# Antibody substitutions against a putative methyltransferase

The target is a putative S-adenosylmethionine-dependent methyltransferase from Lactobacillales.

Target sequence: MANLDLQFADKRKYDHVLDIGVGNGATTKYISTHFFCNSIIGIDISEKAIEQAKTKNLENNIRFEKRDIKETQYPSESFELICAFQNHFHWEDLHQSFLEIKRIMSKDGILL

Starting antibody Fv, numbered sequentially along each chain: VH: QVQLQESGPGLVKPSETLSLTCTVSGSDDEDYNNHWVRQPPGKGLEGLGVIKSRDMVLYNSALMSRVTISKDNSKSQVSLKMSSLTAADTAVYYCARNSYNGSDFVWGQGTTVTVSS VL: DIQMTQSPSSLSASLGDRVTISCSASQGYFPPVNWYQQKPDGTVKLLIYYTDELASGVPSRFSGSGSGTDYTLTISSLQPEDIATYYCQQNSGGLRTFGGGTKLEIK

Computed backbone of the complex, before any changes:
Amino acid sequence: MANLDLQFADKRKYDHVLDIGVGNGATTKYISTHFFCNSIIGIDISEKAIEQAKTKNLENNIRFEKRDIKETQYPSESFELICAFQNHFHWEDLHQSFLEIKRIMSKDGILL
Amino acid sequence: QVQLQESGPGLVKPSETLSLTCTVSGSDDEDYNNHWVRQPPGKGLEGLGVIKSRDMVLYNSALMSRVTISKDNSKSQVSLKMSSLTAADTAVYYCARNSYNGSDFVWGQGTTVTVSS
Amino acid sequence: DIQMTQSPSSLSASLGDRVTISCSASQGYFPPVNWYQQKPDGTVKLLIYYTDELASGVPSRFSGSGSGTDYTLTISSLQPEDIATYYCQQNSGGLRTFGGGTKLEIK
Repeated sequence: MANLDLQFADKRKYDHVLDIGVGNGATTKYISTHFFCNSIIGIDISEKAIEQAKTKNLENNIRFEKRDIKETQYPSESFELICAFQNHFHWEDLHQSFLEIKRIMSKDGILL
Repeated sequence: QVQLQESGPGLVKPSETLSLTCTVSGSDDEDYNNHWVRQPPGKGLEGLGVIKSRDMVLYNSALMSRVTISKDNSKSQVSLKMSSLTAADTAVYYCARNSYNGSDFVWGQGTTVTVSS
Repeated sequence: DIQMTQSPSSLSASLGDRVTISCSASQGYFPPVNWYQQKPDGTVKLLIYYTDELASGVPSRFSGSGSGTDYTLTISSLQPEDIATYYCQQNSGGLRTFGGGTKLEIK
């Protein structure tokens, strides 16, 4: 995980960032500590994961939301950086998830 | 229980370089941000920059040519240097700190810097 | 950089009054906003983070709201210890950008 961000991300500042699959909040913390971000939204389909992540976060530019990556309802071209570090996509869901990621990613956005 | 103390000269001459130090105690967080903020007399607060525990720095764009922020982990210190001082740089200088996992944004008491001949 | 415009610059109110302070951001998207209290002795503390979340240990008479470019801090019933200068603040990628402040006095 640390090697990926150092090797592929020349840019250290991003406008709007999406973290897919928040889990226990570790990936969102990683993003927050390794980049300067105007906003970070962490999403997970598990309400329990979202509640756990909220209890650990005091950064004022991070929000956690319960959302399904297959249909996020975010506006198109919303995110400069989308992270999916610890996701296990089922084969049947992969196409739908990538179409939504492509839709919400900004022009010249990065998927990590 | 995180405590911050600013230190440095109270009086500095124009054109010289200001050097301030923030000593941090009572923190065991590995992931933190250290900030410098100033307040000129009778005016509002102005953020100068932030340094992350991983040594990345972001500066106020209006001041970035004159400001350097660094840290020394062995001394638990964060430093501010500001070159080419003018009277407009007279202010109270605060350091502040937050961490991802649990502390509210904490401020030092501030140190007054006067730029005068 | 994001600019924050805060109003009024000063305000005088009676004990028990409802007080509202406004802050406008220069950009047209949804940046989160913090509110800080600076006591007359210069000490600064966080009151509200992420627009409407009450910071630890802050009395419930303080509240925040807002969306888009417009944000407010409300004190529902002014107390003597609320004499202070109040600042809104936006986090621009980690950099703290503050409004001009509102000095609150008890008349």

Every structure and binding effect described here is a computational prediction, not a measurement.

## Round 1: heavy-chain Y100E and F105E

Q: In CDR-H3, Y100 lies against target K29, S32 and I62 and shares a backbone hydrogen bond with target L58; F105 has no consistent contact. What if both become glutamate?

A: Predicted affinity falls sharply, and the starting design stays. No reliable binding arrangement emerges. Replacing aromatic rings with charges may disrupt packing at the interface or within the antibody.

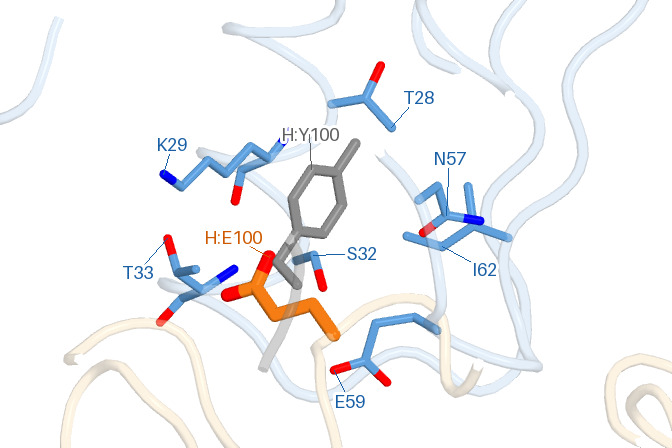
Heavy-chain Y100E overlaid on the earlier pose, with the old side chain gray, the new one orange, and target residues including K29, S32 and I62 blue. Here and below, any dashes link polar atoms that lie close in one sampled model; the text counts only contacts that most of the models share.

## Round 2: heavy-chain Y100W and light-chain P32M

Q: Heavy-chain Y100, beside target K29, S32 and I62, becomes tryptophan. CDR-L1 P32, touching target N60 and N61, becomes methionine. What follows?

A: Predicted binding is essentially unchanged, so neither is kept. Tryptophan adds target T28 and N57 but loses the backbone hydrogen bond, while methionine meets target N60, I62 and R63. Gains and losses may cancel.

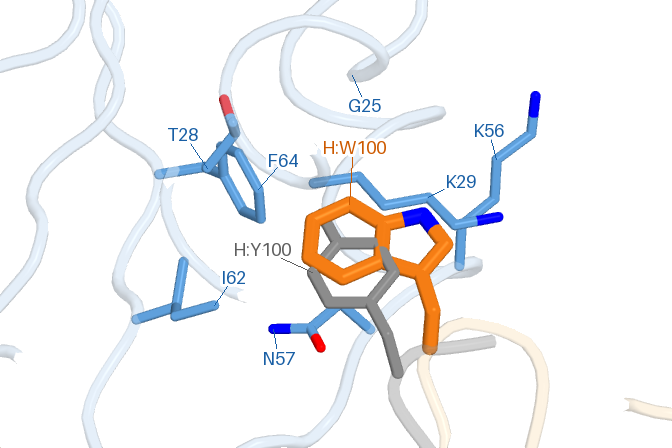
Heavy-chain Y100W with target T28, K29, N57 and I62.

## Round 3: heavy-chain D31E and light-chain R96T

Q: CDR-H1 D31 forms a salt bridge with target K29 and touches T33; CDR-L3 R96 grazes target N60. How do a longer acid and a short, neutral threonine fare?

A: Predicted affinity is much lower, and both are dropped. The complex cannot be modelled confidently, leaving open whether the acid's extra length or the missing positive charge matters more.

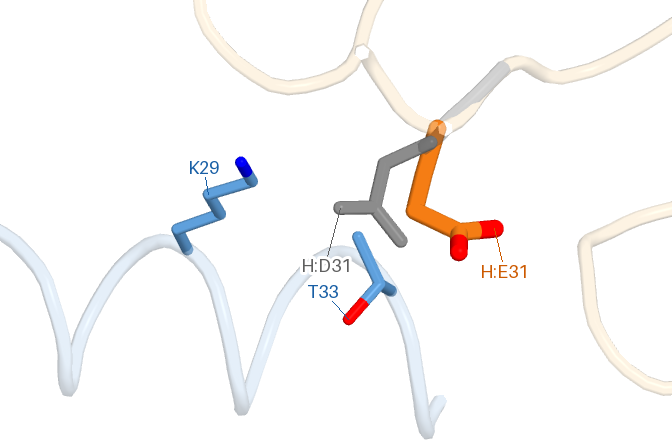
Heavy-chain D31E overlaid on the earlier pose, with target K29 and T33.

## Round 4: heavy-chain L58M

Q: CDR-H2 L58 rests against target F36. What does flexible methionine do here?

A: Predicted binding is about the same, and leucine stays. Methionine keeps target F36 and also reaches K13, suggesting that the two hydrophobic side chains do a similar job.

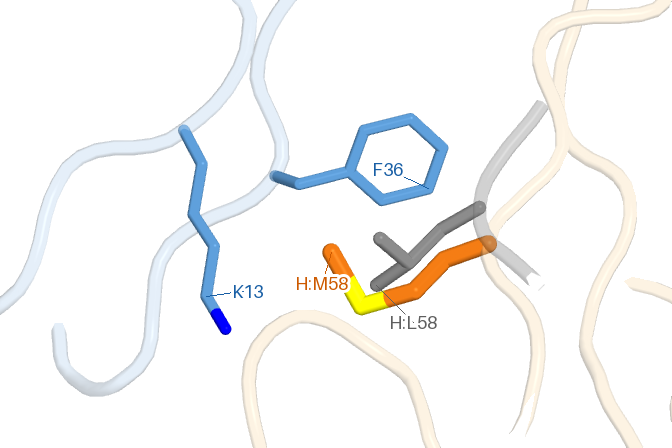
Heavy-chain L58M with target K13 and F36.

## Round 5: light-chain Y50N and S92I

Q: CDR-L2 Y50 covers target N61, I62 and R63, while CDR-L3 S92 brushes target K13 and N38. What comes of asparagine and isoleucine, respectively?

A: Predicted affinity falls, so the pair is discarded. The new contacts are uncertain. Asparagine may be too small to replace the ring, though isoleucine could also contribute.

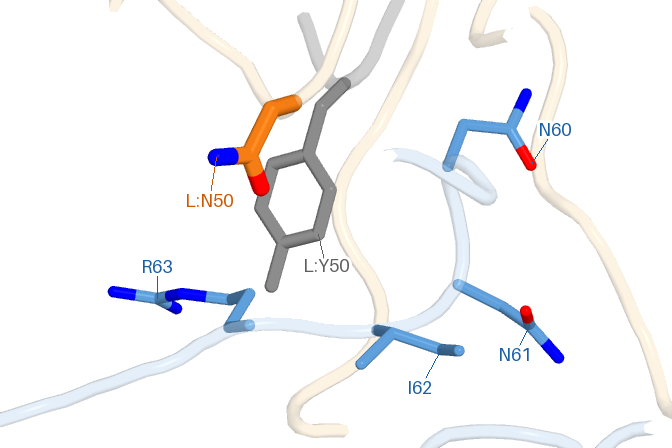
Light-chain Y50N with target N60, N61, I62 and R63.

## Round 6: light-chain N34Y

Q: CDR-L1 N34 hydrogen-bonds to target N60. What happens with a much larger tyrosine?

A: Predicted affinity holds roughly level, and the substitution is not adopted. Tyrosine still touches target N60 and bonds to its backbone, which may stand in for the original interaction.

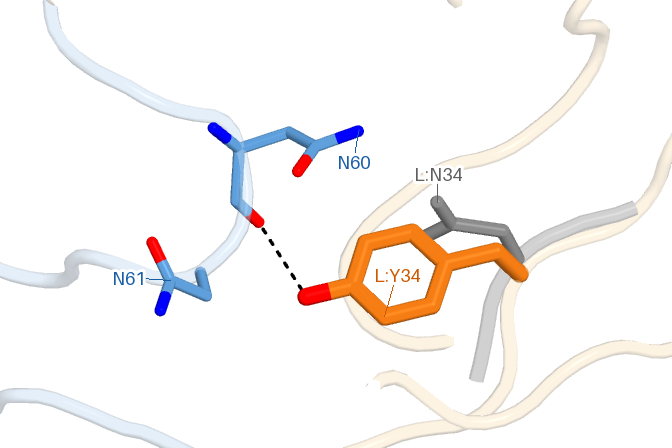
Light-chain N34Y with target N60 and N61, the old binder overlaid on the new pose.

## Round 7: light-chain Y50D

Q: Light-chain Y50 spans target N61, I62 and R63. How does aspartate fare near that arginine?

A: It is predicted to diminish binding, so tyrosine remains. No dependable pose results, but the ring's broad surface is probably worth more here than a short acid's possible charge pairing.

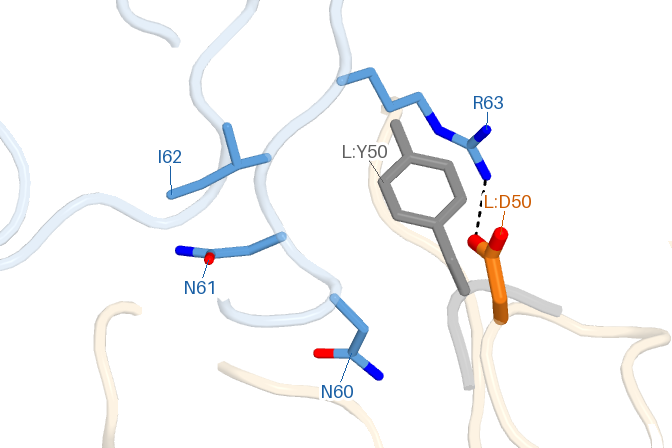
Light-chain Y50D with target N60, N61, I62 and R63.

## Round 8: heavy-chain V50I

Q: CDR-H2 V50 touches target F36. What is the effect of one more carbon?

A: Isoleucine is predicted to destabilize the complex severely and is rejected. The antibody's placement becomes uncertain. One plausible reading is that valine already fills the available space.

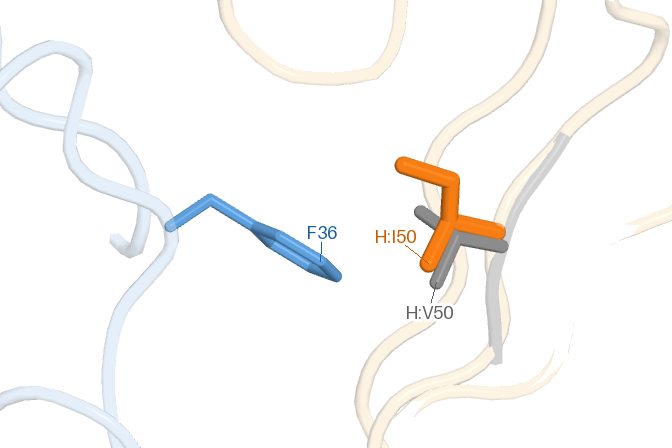
Heavy-chain V50I overlaid on the earlier pose, with target F36.

## Round 9: heavy-chain L58F

Q: Heavy-chain L58 also borders target F36. What if it becomes aromatic itself?

A: Predicted binding is reduced, and the starting design stands. The geometry is unresolved; since methionine is tolerated, a rigid ring may be harder to fit than a flexible chain.

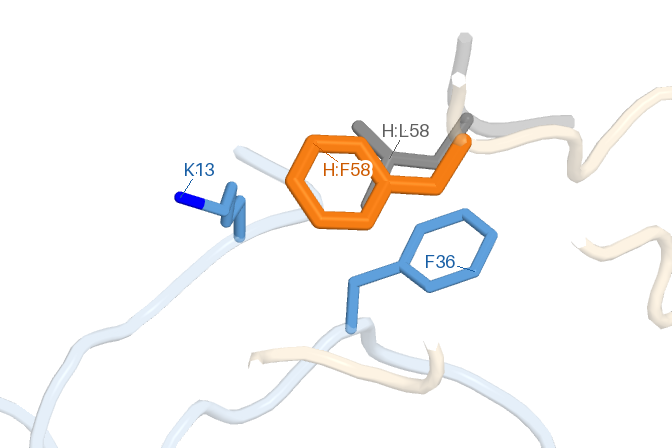
Heavy-chain L58F with target K13 and F36.

## Round 10: heavy-chain M56L and L58N

Q: In CDR-H2, M56 contacts target H34 and F36, and L58 shares that phenylalanine. What do leucine at 56 and asparagine at 58 bring?

A: Predicted affinity rises, making this the best design so far. Leucine meets target R12, F35 and F36; asparagine keeps target F36 and hydrogen-bonds to K13. Mixed hydrophobic and polar chemistry may suit this aromatic patch with its charged rim, but neither substitution is tested alone.

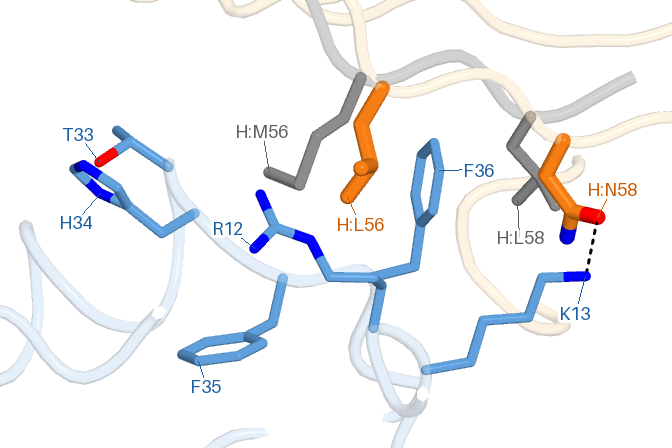
Heavy-chain M56L and L58N with target R12, K13, H34, F35 and F36.

## Round 11: heavy-chain D31R and N33Y

Q: In CDR-H1, D31 pairs with target K29, and N33 hydrogen-bonds to target E59. What if they become arginine and tyrosine?

A: Predicted affinity falls steeply, and neither is retained. No trustworthy pose is found. Arginine may repel target K29, and tyrosine may crowd the polar site at target E59.

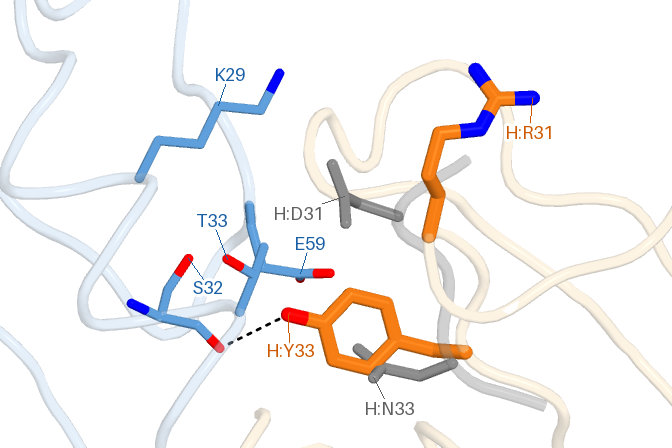
Heavy-chain D31R and N33Y with target K29, S32, T33 and E59.

## Round 12: heavy-chain K52L

Q: CDR-H2 K52 hydrogen-bonds to the backbone of target S32 and leans on F36. How does nonpolar leucine compare?

A: Predicted binding is improved, and K52L joins the best design so far. Leucine nestles against target T33, F35 and F36, while heavy-chain N33 takes over the bond to target S32. Although heavy-chain Y100 loses its backbone bond, a hydrophobic side chain probably suits this patch better than a charge that must shed water.

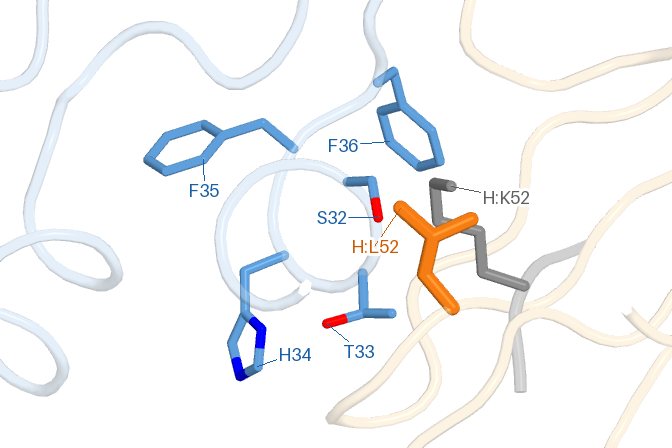
Heavy-chain K52L with target S32, T33, F35 and F36.

## Round 13: light-chain N34L and R96L

Q: Both light-chain residues hydrogen-bond to target N60, and R96 now forms a salt bridge with target E59. What does leucine do at these positions?

A: Predicted binding is greatly reduced, so both are set aside. The interface cannot be placed reliably. Leucine side chains offer neither interaction, which may leave the target's polar groups without partners.

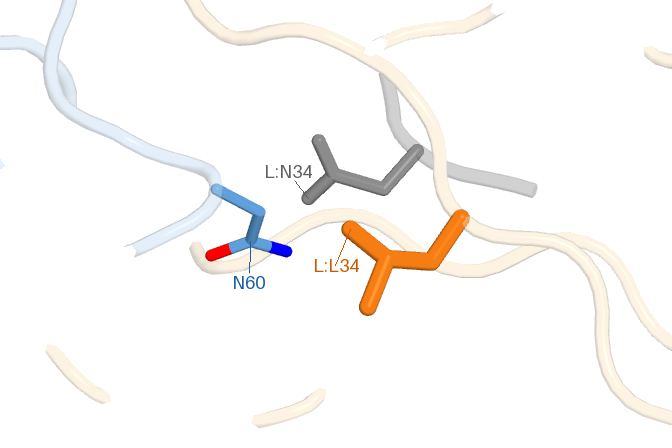
Light-chain N34L with target N60.

## Round 14: light-chain Y50H and G93Y

Q: Light-chain Y50 lies along target N61 to R63, and the backbone of CDR-L3 G93 bonds to target N38. What follows from histidine and tyrosine, respectively?

A: Predicted affinity is far lower, and the pair is dropped. No clear pose emerges. Histidine may cover less surface, while replacing glycine may strain or crowd the loop.

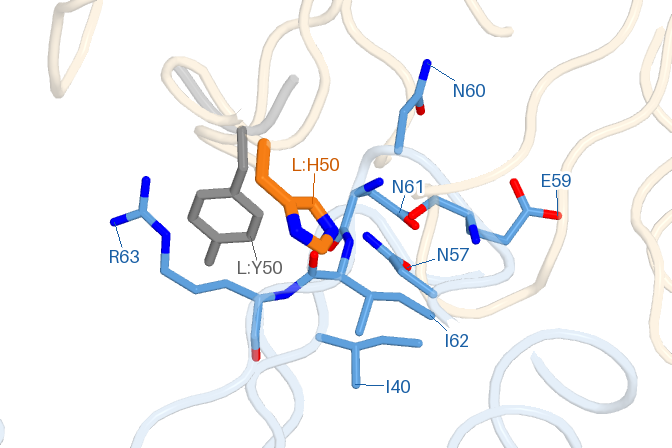
Light-chain Y50H overlaid on the earlier pose, with target N60, N61, I62 and R63.

## Round 15: heavy-chain Y32R and light-chain S92F

Q: CDR-H1 Y32 has no lasting target contact, and light-chain S92 only skims target N38. What do arginine and phenylalanine change?

A: Together they are predicted to diminish binding, and neither is kept. Their own contacts explain little, being much as before. However, heavy-chain N33 loses target S32 and T33, and heavy-chain L52 loses target F35, suggesting an indirect shift of the loops.

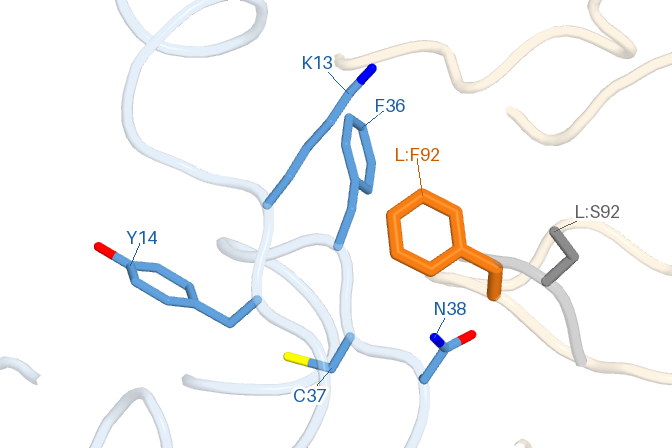
Light-chain S92F with target K13, F36, C37 and N38.

## Round 16: heavy-chain L52F and light-chain N34T

Q: Heavy-chain L52 contacts target T33, F35 and F36; light-chain N34 bonds to target N60. How do phenylalanine and threonine compare?

A: Predicted affinity is lower, leaving the best design so far unchanged. Threonine preserves the bond, but phenylalanine misses target F35, and heavy-chain N33 loses target S32 and T33. Despite new contacts elsewhere, the larger ring may disturb the fit, though its effect is not isolated.

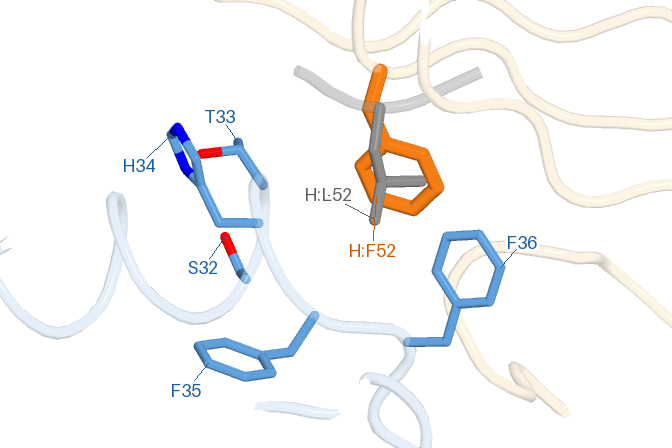
Heavy-chain L52F with target S32, T33, F35 and F36.

## Round 17: heavy-chain R54E and N98P

Q: CDR-H2 R54 touches target H34. CDR-H3 N98 hydrogen-bonds to target E59 and the backbone of target L58. What happens with a charge reversal and a proline?

A: The pair is predicted to boost binding and is carried forward. Glutamate only grazes target R12 and H34. Proline sits against target L58 and E59 without the hydrogen bonds, while heavy-chain Y32 gains target K29, T33 and N57. Proline may favorably stiffen the loop, or glutamate may ease repulsion from target R12; their effects cannot be separated.

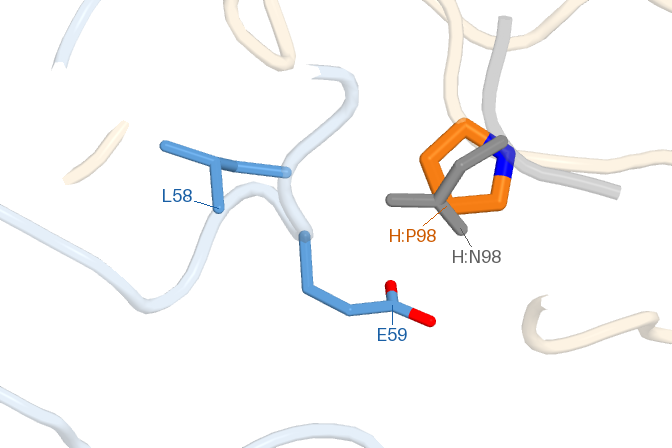
Heavy-chain N98P with target L58 and E59.

## The resulting design

The best design overall carries heavy-chain K52L, R54E, M56L, L58N and N98P. Its predicted affinity is much higher than the starting design's, and its interface is modelled with confidence.

Final sequence: VH: QVQLQESGPGLVKPSETLSLTCTVSGSDDEDYNNHWVRQPPGKGLEGLGVILSEDLVNYNSALMSRVTISKDNSKSQVSLKMSSLTAADTAVYYCARPSYNGSDFVWGQGTTVTVSS VL: DIQMTQSPSSLSASLGDRVTISCSASQGYFPPVNWYQQKPDGTVKLLIYYTDELASGVPSRFSGSGSGTDYTLTISSLQPEDIATYYCQQNSGGLRTFGGGTKLEIK

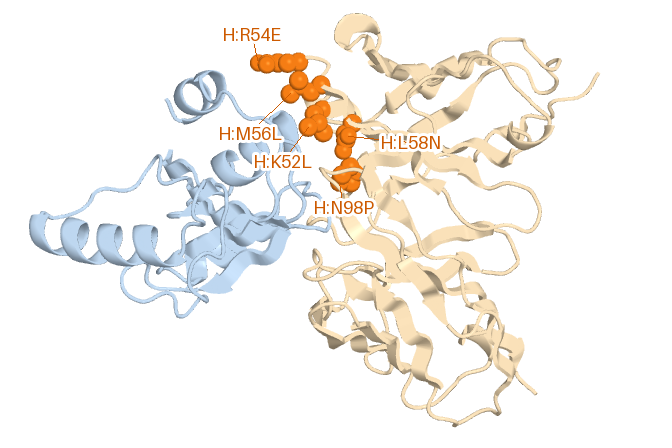
The final complex, with the target pale blue, the binder pale orange and side chains that differ from the start as orange spheres.

## What this target wants from a binder

Around target T33 to F36, the predictions favor moderately sized aliphatic side chains: heavy-chain V50, L52 and L56, accompanied by polar N58. Of the adopted substitutions, only K52L shows a predicted benefit on its own.

At target E59 and N60, they favor polar partners. In the final model, heavy-chain N33 and H35 and light-chain R96 engage E59, while light-chain N34, Y36, Q89 and N91 hydrogen-bond to N60. Heavy-chain P98 fits beside this loop and is favored together with heavy-chain E54. The predictions also support keeping light-chain Y50 across target N61 to R63 and, less directly, an aromatic residue at heavy-chain 100 and glycine at light-chain 93.

They argue against extra bulk at heavy-chain 50, phenylalanine at heavy-chain 58 and possibly 52, and small polar replacements for light-chain Y50. Paired substitutions also caution against placing a positive charge near target K29 or stripping the polar partners from target E59 and N60.